# Side-chain swaps in a nanobody against a Nocardioides PqqD family protein

Target, a PqqD family protein from Nocardioides: MTTYAIADDIAWVSREELDAGGLPVAYVAPLPHGPAVVLEGSACLVWLLVAQGGTLEEIVEEAAELAGLAPSEVAADVEVLLTDLVAMGVVRTQ

Starting nanobody (VHH): QVQLVETGGGLVQPGGSLRLSCTASGFTISDHAMTWYRQAPGKQRELVAVIGQSGDRPNYTDSVRGRFTISRDNTKNMVYLQMNSLKPEDTAVYYCNVFLGSSWGQGTQVTVSS

Predicted complex (target, then binder):
């Protein structure tokens, strides 16, 4: 069973919403000099789920709950994001 | 090149209606959940509405539920937001995006004022 996790040598910080109406955000960068990636809103929340480690199914279920949609309605979006994060080297599979 | 272009904003009186359009290019929306966000002056962007791939049973933030309707037309690669019973608190720049996307268009300004 494939799980996703943050890759080695990645610096990141997240900022949860502190005031009304804002989006959560994560700033993610490969060390020592990689370009930063900014993940906003639901993408930030998916990043936090990856930071806990998880399977595709677990991440999809949580993203669907955040959207208020059935898992099948967001599964492709989660797959695309995870594929992109792996391709950028900030997420790894195990 | 991936682009999202929002149109249809304008100045409207309280109680009025507007229909926003989002045209996607460089990708097809058919495999994506799509969203509308808005950003009022001095505030961060907030989620307004989400529509899944099938278009069944979209979801809305509480402040717009019953007044706004999100819809999609995959054959035209477009997403819409019908906004009825507009209030001054709806004044914002409106953006569409892929549900998990981090690339933003210019947005379209909606101003609700007497």
């Amino acid at each position: 069973m494939t799980t996703y996790a943050i890759a080695d040598d990645i610096a990141w910080v997240s900022r949860e919403e502190l005031d009304a109406g804002g989006l959560p955000v994560a700033y993610v960068a490969p060390l020592p000099h990689g370009p930063a990636v900014v993940l906003e809103g639901s993408a930030c929340l998916v990043w936090l789920l990856v930071a806990q480690g998880g399977t595709l199914e677990e991440i999809v279920e949580e993203a669907a709950e955040l959207a208020g949609l059935a898992p099948s309605e967001v599964a492709a979006d989660v797959e695309v994001l995870l594929t992109d994060l792996v391709a950028m080297g900030v997420v790894r599979t195990q | 090149q991936v682009q999202l272009v929002e149109t249809g904003g304008g100045l409207v009186q309280p109680g009025g209606s507007l229909r926003l359009s989002c045209t996607a290019s460089g990708f097809t929306i058919s495999d994506h959940a799509m969203t509308w966000y808005r950003q009022a002056p001095g505030k961060q962007r907030e989620l307004v509405a989400v529509i899944g791939q099938s278009g069944d049973r979209p979801n809305y933030t509480d402040s717009v539920r019953g007044r706004f309707t999100i819809s999609r037309d995959n054959t035209k690669n477009m997403v819409y937001l019908q906004m009825n019973s507009l209030k001054p608190e709806d004044t914002a720049v409106y953006y569409c995006n892929v549900f998990l996307g981090s690339s933003w268009g210019q947005g379209t300004q909606v101003t609700v004022s007497s």

The starting design covers a largely helical site. Its CDR1 hydrogen-bonds to target Asp77, CDR2 to target Glu73, and CDR3 rests on a patch that includes target Ser42, Val74 and Leu81. The framework reaches the target loop around Leu23. Numbering is sequential along each chain, not by an antibody scheme.

Every reported effect is computed from a predicted structure, and neither is measured. Each mutant is built on and compared with the reference, the best design so far. All swaps are in the binder.

## D31F/S54K

This pair is predicted to diminish binding, and the mutant has no reliable pose. In the reference, Asp31 only grazes the target, while Ser54 hydrogen-bonds to target Glu73 through both backbone and side chain. Lysine may be too long for that arrangement, though neither swap is isolated.

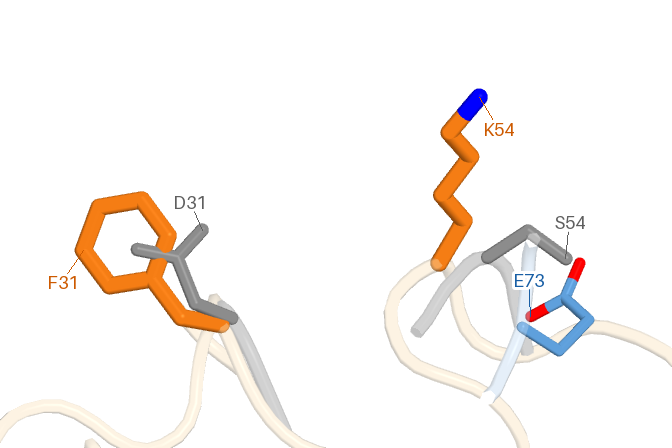
S54K and D31F overlaid on the reference pose near target Glu73, with old side chains gray, new ones orange and target residues blue. Throughout, dashed lines are the polar contacts of just the one model drawn; the text counts only contacts that most of the models share.

## F99I

Isoleucine at 99 is predicted to diminish binding. Phe99 lies against target Ser42, Ala67 and Val74, and without it the model finds no convincing placement. A shorter, branched side chain probably cannot cover the same surface.

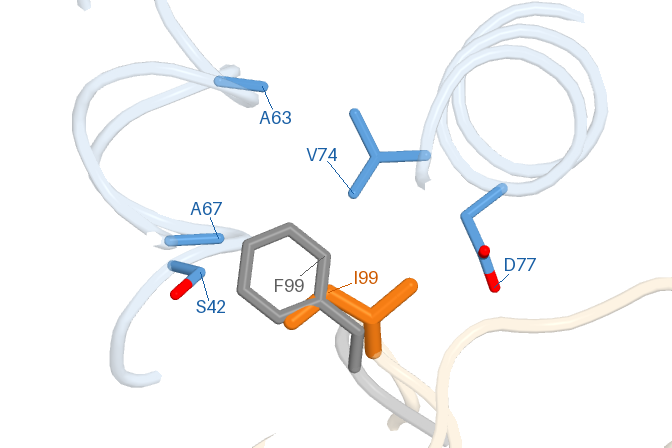
F99I overlaid on the reference pose, among target Ser42, Ala67, Val74 and Asp77.

## S54I

S54I alone is predicted to diminish binding, again leaving the pose uncertain. Isoleucine has no hydroxyl to offer target Glu73 and adds nonpolar bulk beside it, a likely mismatch with an acidic neighbor.

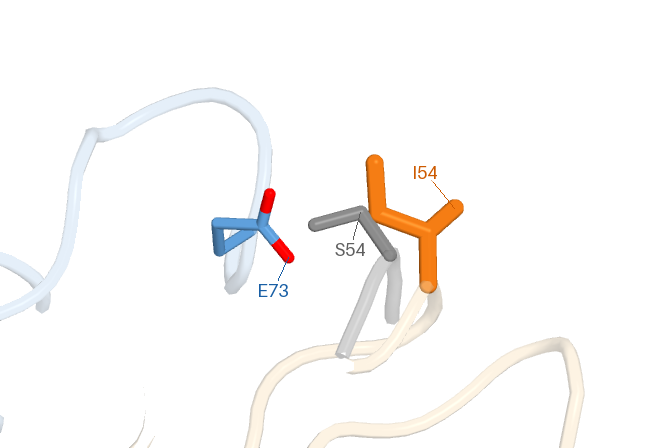
S54I overlaid on the reference pose beside target Glu73.

## A33N/Q53D/G55H

Together these swaps are predicted to diminish binding, with no dependable pose. The backbones of Ala33 and Gln53 normally bond to target Asp77 and Glu73, respectively, and Gly55 skims the latter. Crowding, or repulsion from the new aspartate, could be responsible.

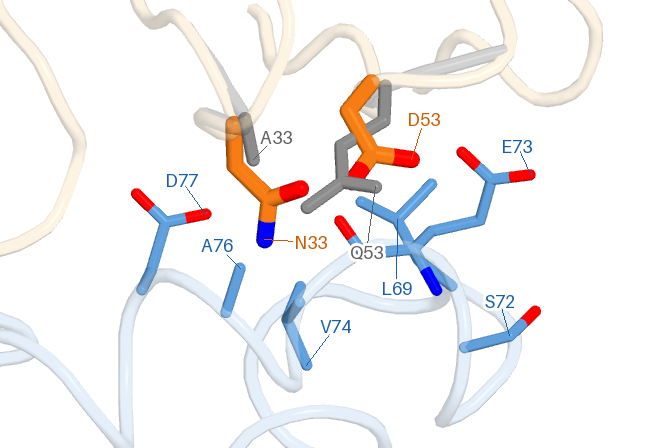
A33N and Q53D overlaid on the reference pose near target Glu73 and Asp77.

## Q53H/S54D/D56S

This CDR2 mutant is predicted to diminish binding and cannot be placed with confidence. Asp56 has no consistent contact to lose, but Gln53 and Ser54 both hold target Glu73. Asp54 is a plausible culprit, since it replaces a hydrogen-bond donor with a like charge.

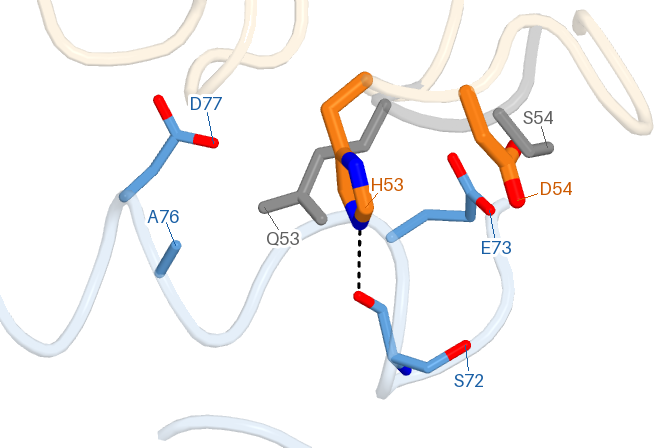
Q53H and S54D near target Ser72, Glu73 and Asp77.

## F99W

Tryptophan at 99 is predicted to boost binding greatly, and this mutant becomes the reference. Trp99 keeps the phenylalanine's contacts with target Ser42, Ala67 and Val74, extends to target Asp77 and Val78, and hydrogen-bonds to Ser42. Binder Gln53 also gains a backbone-to-backbone bond with target Glu73. The indole appears to suit a broad hydrophobic patch with a polar edge.

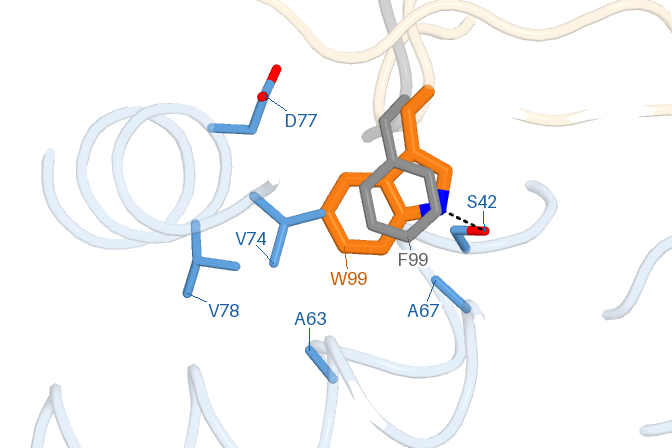
F99W among target Ser42, Ala63, Ala67, Val74, Asp77 and Val78.

## D56S/S102N

The two swaps are predicted to boost binding, and both are carried forward. Ser56 hydrogen-bonds to target Glu73, which Asp56 only brushed. Asn102, like the serine before it, stays at the fringe of target Val38 and Glu40. Trading an acid for a donor is the likelier explanation, though it is not tested alone.

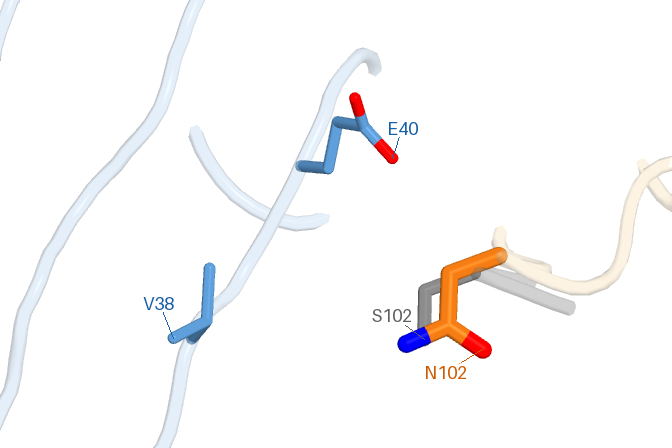
S102N beside target Val38 and Glu40.

## D31H/S56R

This combination is predicted to diminish binding. His31 is as peripheral as Asp31, while Arg56 gives up the serine's bond to target Glu73 and finds no lasting replacement. A complementary charge apparently does not guarantee a useful contact.

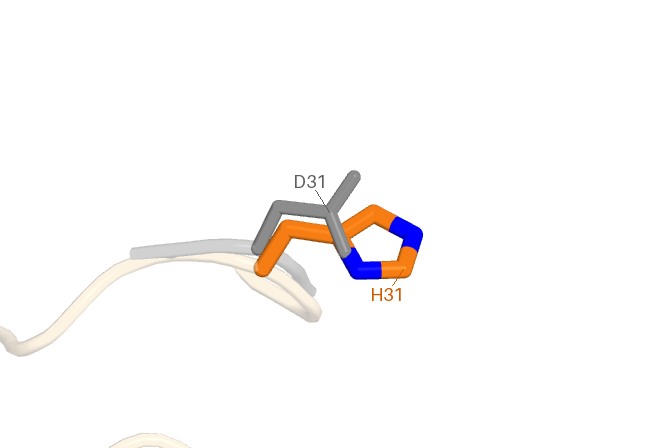
D31H, with no target residue close enough to draw.

## R57S

On its own, R57S is predicted to diminish binding. Arg57 has only a glancing contact with target Leu69, and Ser57 is similarly loose against target Gly68 and Leu69. The contacts do not explain the loss.

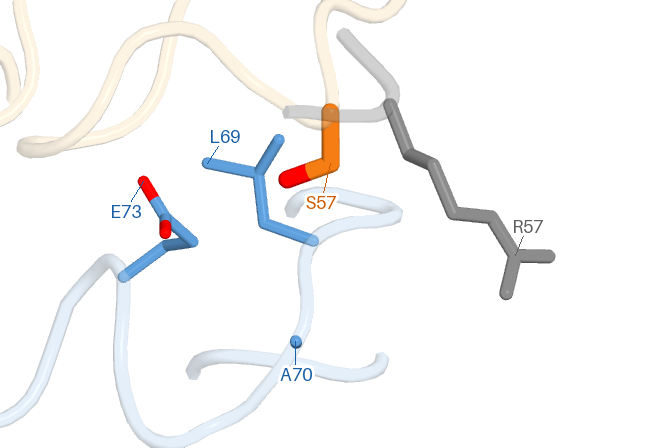
R57S near target Leu69, Ala70 and Glu73.

## Q53H/R57S/P58T

These three are predicted to boost binding and form the new reference. His53 loses the glutamine's bond to target Asp77 but keeps the backbone bonds to target Glu73 and lies against that residue. Ser57 now nestles against target Leu69 and Glu73 and bonds to the backbone of target Ala70. Thr58 remains marginal, while binder Gly55 gains a backbone bond to Glu73.

Since R57S fares worse alone, its value seems to depend on its neighbors. Removing the proline may let the loop settle differently.

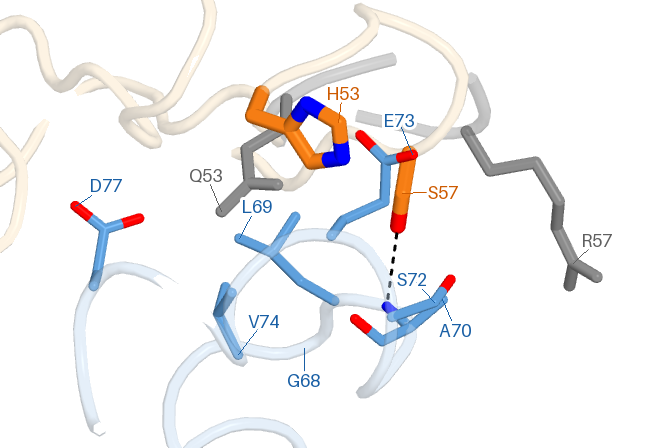
Q53H and R57S near target Leu69, Ala70, Glu73 and Asp77.

## H53Y/L100W

This aromatic pair is predicted to diminish binding sharply. Tyr53 preserves the histidine's contacts and adds target Ser72. Trp100 bonds to target Asp77 and reaches target Val80, but abandons the leucine's contacts with target Ser42, Val46 and Val78, suggesting it is too large for that recess. Binder Arg45 also leaves target Leu23, and binder Gly55 loses its bond to target Glu73.

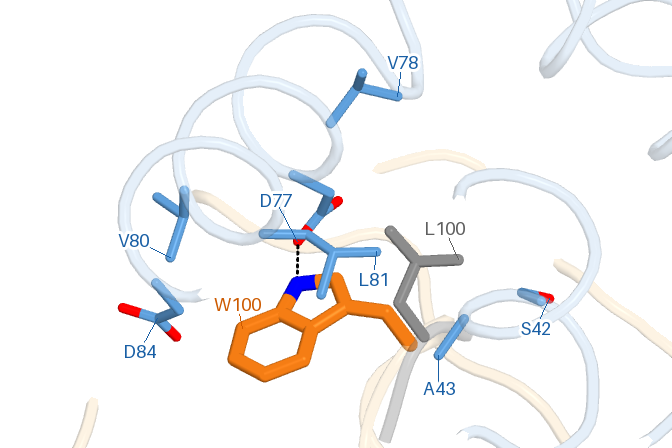
L100W near target Ser42, Asp77, Val80 and Leu81.

## D31H/S54N/L100Q

Here the swaps are predicted to diminish binding substantially. His31 stays marginal, and Asn54 keeps the side-chain bond to target Glu73 but not the backbone one. Of the leucine's packing partners, Gln100 retains only target Asp77, and framework contacts with target Gly22 and Leu23 fall away. A polar amide probably suits the hydrophobic recess poorly, though position 54 may share the blame.

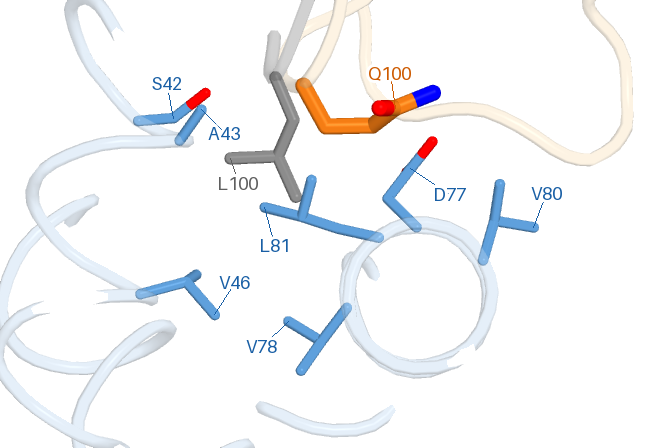
L100Q near target Val46, Asp77, Val78 and Leu81.

## A33L/H53Y/S57T

This mutant is predicted to diminish binding severely and has no trustworthy pose. Each swap enlarges a residue in close contact: Ala33 at target Asp77, His53 at target Glu73 and Ser57 at target Ala70. Tyr53 still allows a pose in H53Y/L100W, so crowding at 33 or 57 is a reasonable suspicion.

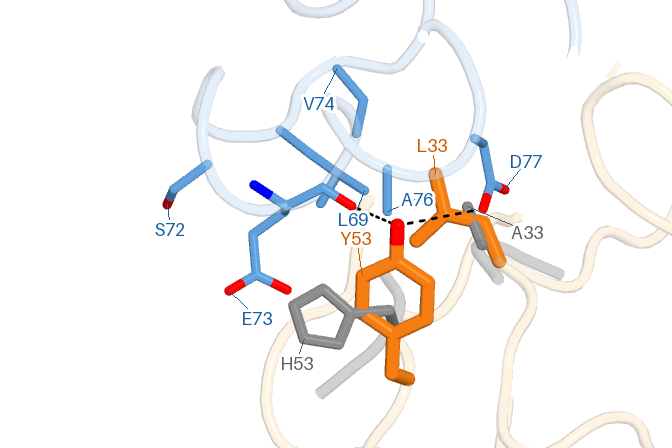
H53Y and A33L near target Glu73, Val74 and Asp77.

## D31G

Glycine at 31 is predicted to leave binding essentially unchanged, and the reference keeps its aspartate. Both residues merely skirt target Ala76 and Asp77, so this side chain seems to contribute little.

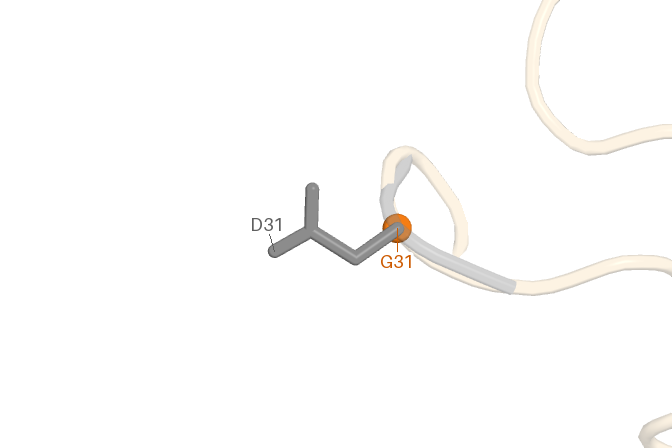
D31G, with no target residue within drawing range.

## V50I/H53A/S57A

These swaps are predicted to diminish binding markedly. Ile50 meets target Leu69 as valine does. Ala53 keeps its backbone bonds but no longer lies against target Glu73, and Ala57 loses the contact with target Leu69 and the bond to target Ala70. Binder Gly55 and Ser56 also release Glu73, hinting that the trimmed side chains support the whole loop.

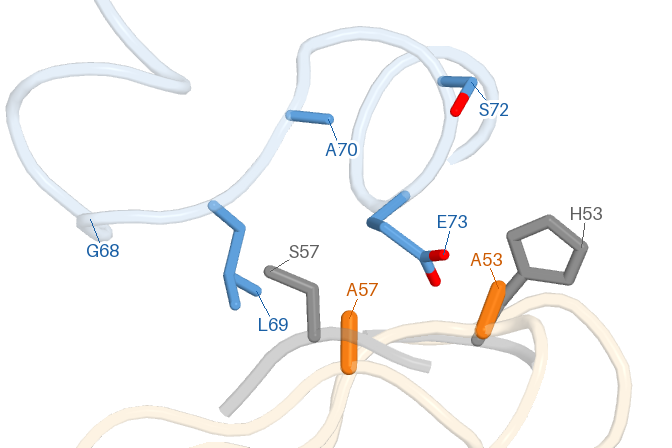
S57A and H53A near target Leu69, Ala70 and Glu73.

## A33K/S56H/N59Q

A33K/S56H/N59Q is predicted to diminish binding steeply, and its pose is unresolved. All three original residues make hydrogen bonds: the Ala33 backbone to target Asp77, Ser56 to target Glu73, and Asn59 to the backbone of target Ala67. Longer side chains may disturb any of these.

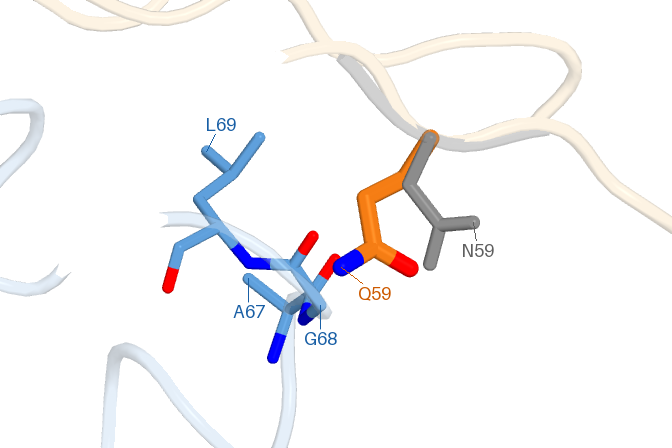
N59Q overlaid on the reference pose beside target Ala67, Gly68 and Leu69.

## I51L/S54G/N59D

This set is predicted to diminish binding considerably. Leu51 is as peripheral as Ile51, but Gly54 loses both of the serine's bonds to target Glu73. Asp59 still touches target Gly68 yet drops the bond to the target Ala67 backbone, probably because it lacks an amide donor. Binder residues 56 and 57 gain backbone bonds to Glu73, while binder His53 loses one and binder His32 releases target Asp77.

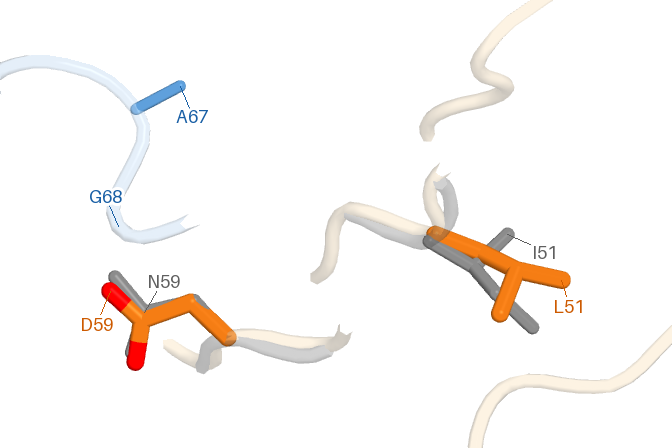
N59D and I51L, with target Ala67 and Gly68.

## S56R/L100I

The pair is predicted to diminish binding, so the reference stands. This time Arg56 forms a salt bridge with target Glu73 and a hydrogen bond to target Ser72. Ile100 keeps most of the leucine's contacts but misses target Val46, and binder Arg45 leaves target Leu23. The lost packing may outweigh the new ion pair, though neither swap is isolated.

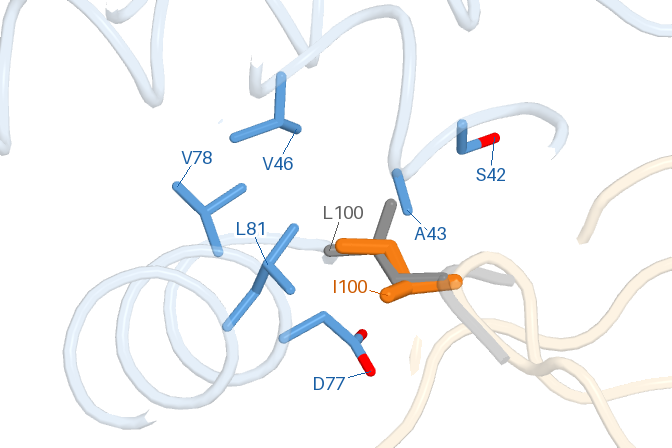
L100I among target Ser42, Val46, Asp77, Val78 and Leu81.

## The final design and what the site favors

The best design carries Q53H/D56S/R57S/P58T/F99W/S102N. It has a confidently modelled interface and is predicted to bind far better than the start.

Final sequence: QVQLVETGGGLVQPGGSLRLSCTASGFTISDHAMTWYRQAPGKQRELVAVIGHSGSSTNYTDSVRGRFTISRDNTKNMVYLQMNSLKPEDTAVYYCNVWLGNSWGQGTQVTVSS

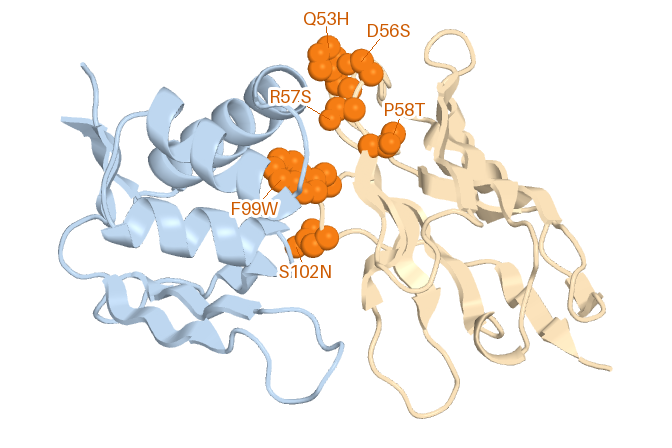
The final complex, target pale blue and binder pale orange, with side chains that differ from the start as orange spheres.

The predictions favor two adjacent CDR3 anchors. Position 99 wants a large aromatic, and tryptophan, spanning target Ala63, Ala67, Val74 and Val78 while bonding to target Ser42, gives the clearest single gain. Position 100 favors leucine, which reaches target Val46 and Leu81, although its alternatives appear only alongside other swaps.

Around target Glu73, the predictions favor backbone bonds and compact, neutral donors: His53, Ser54, Gly55 and Ser56. Ser57, in the company of His53 and Thr58, and Asn59 secure the neighboring target backbone. Binder His32 and Ala33 hold target Asp77, and the framework covers target Gly22 and Leu23, while the side chain at 31 appears dispensable.

The modelling argues most directly against isoleucine at 54 or 99. On the weaker evidence of combined swaps, it also disfavors enlarging Ala33, adding acids to CDR2, replacing Leu100, and exchanging the serines near target Glu73 for long basic residues.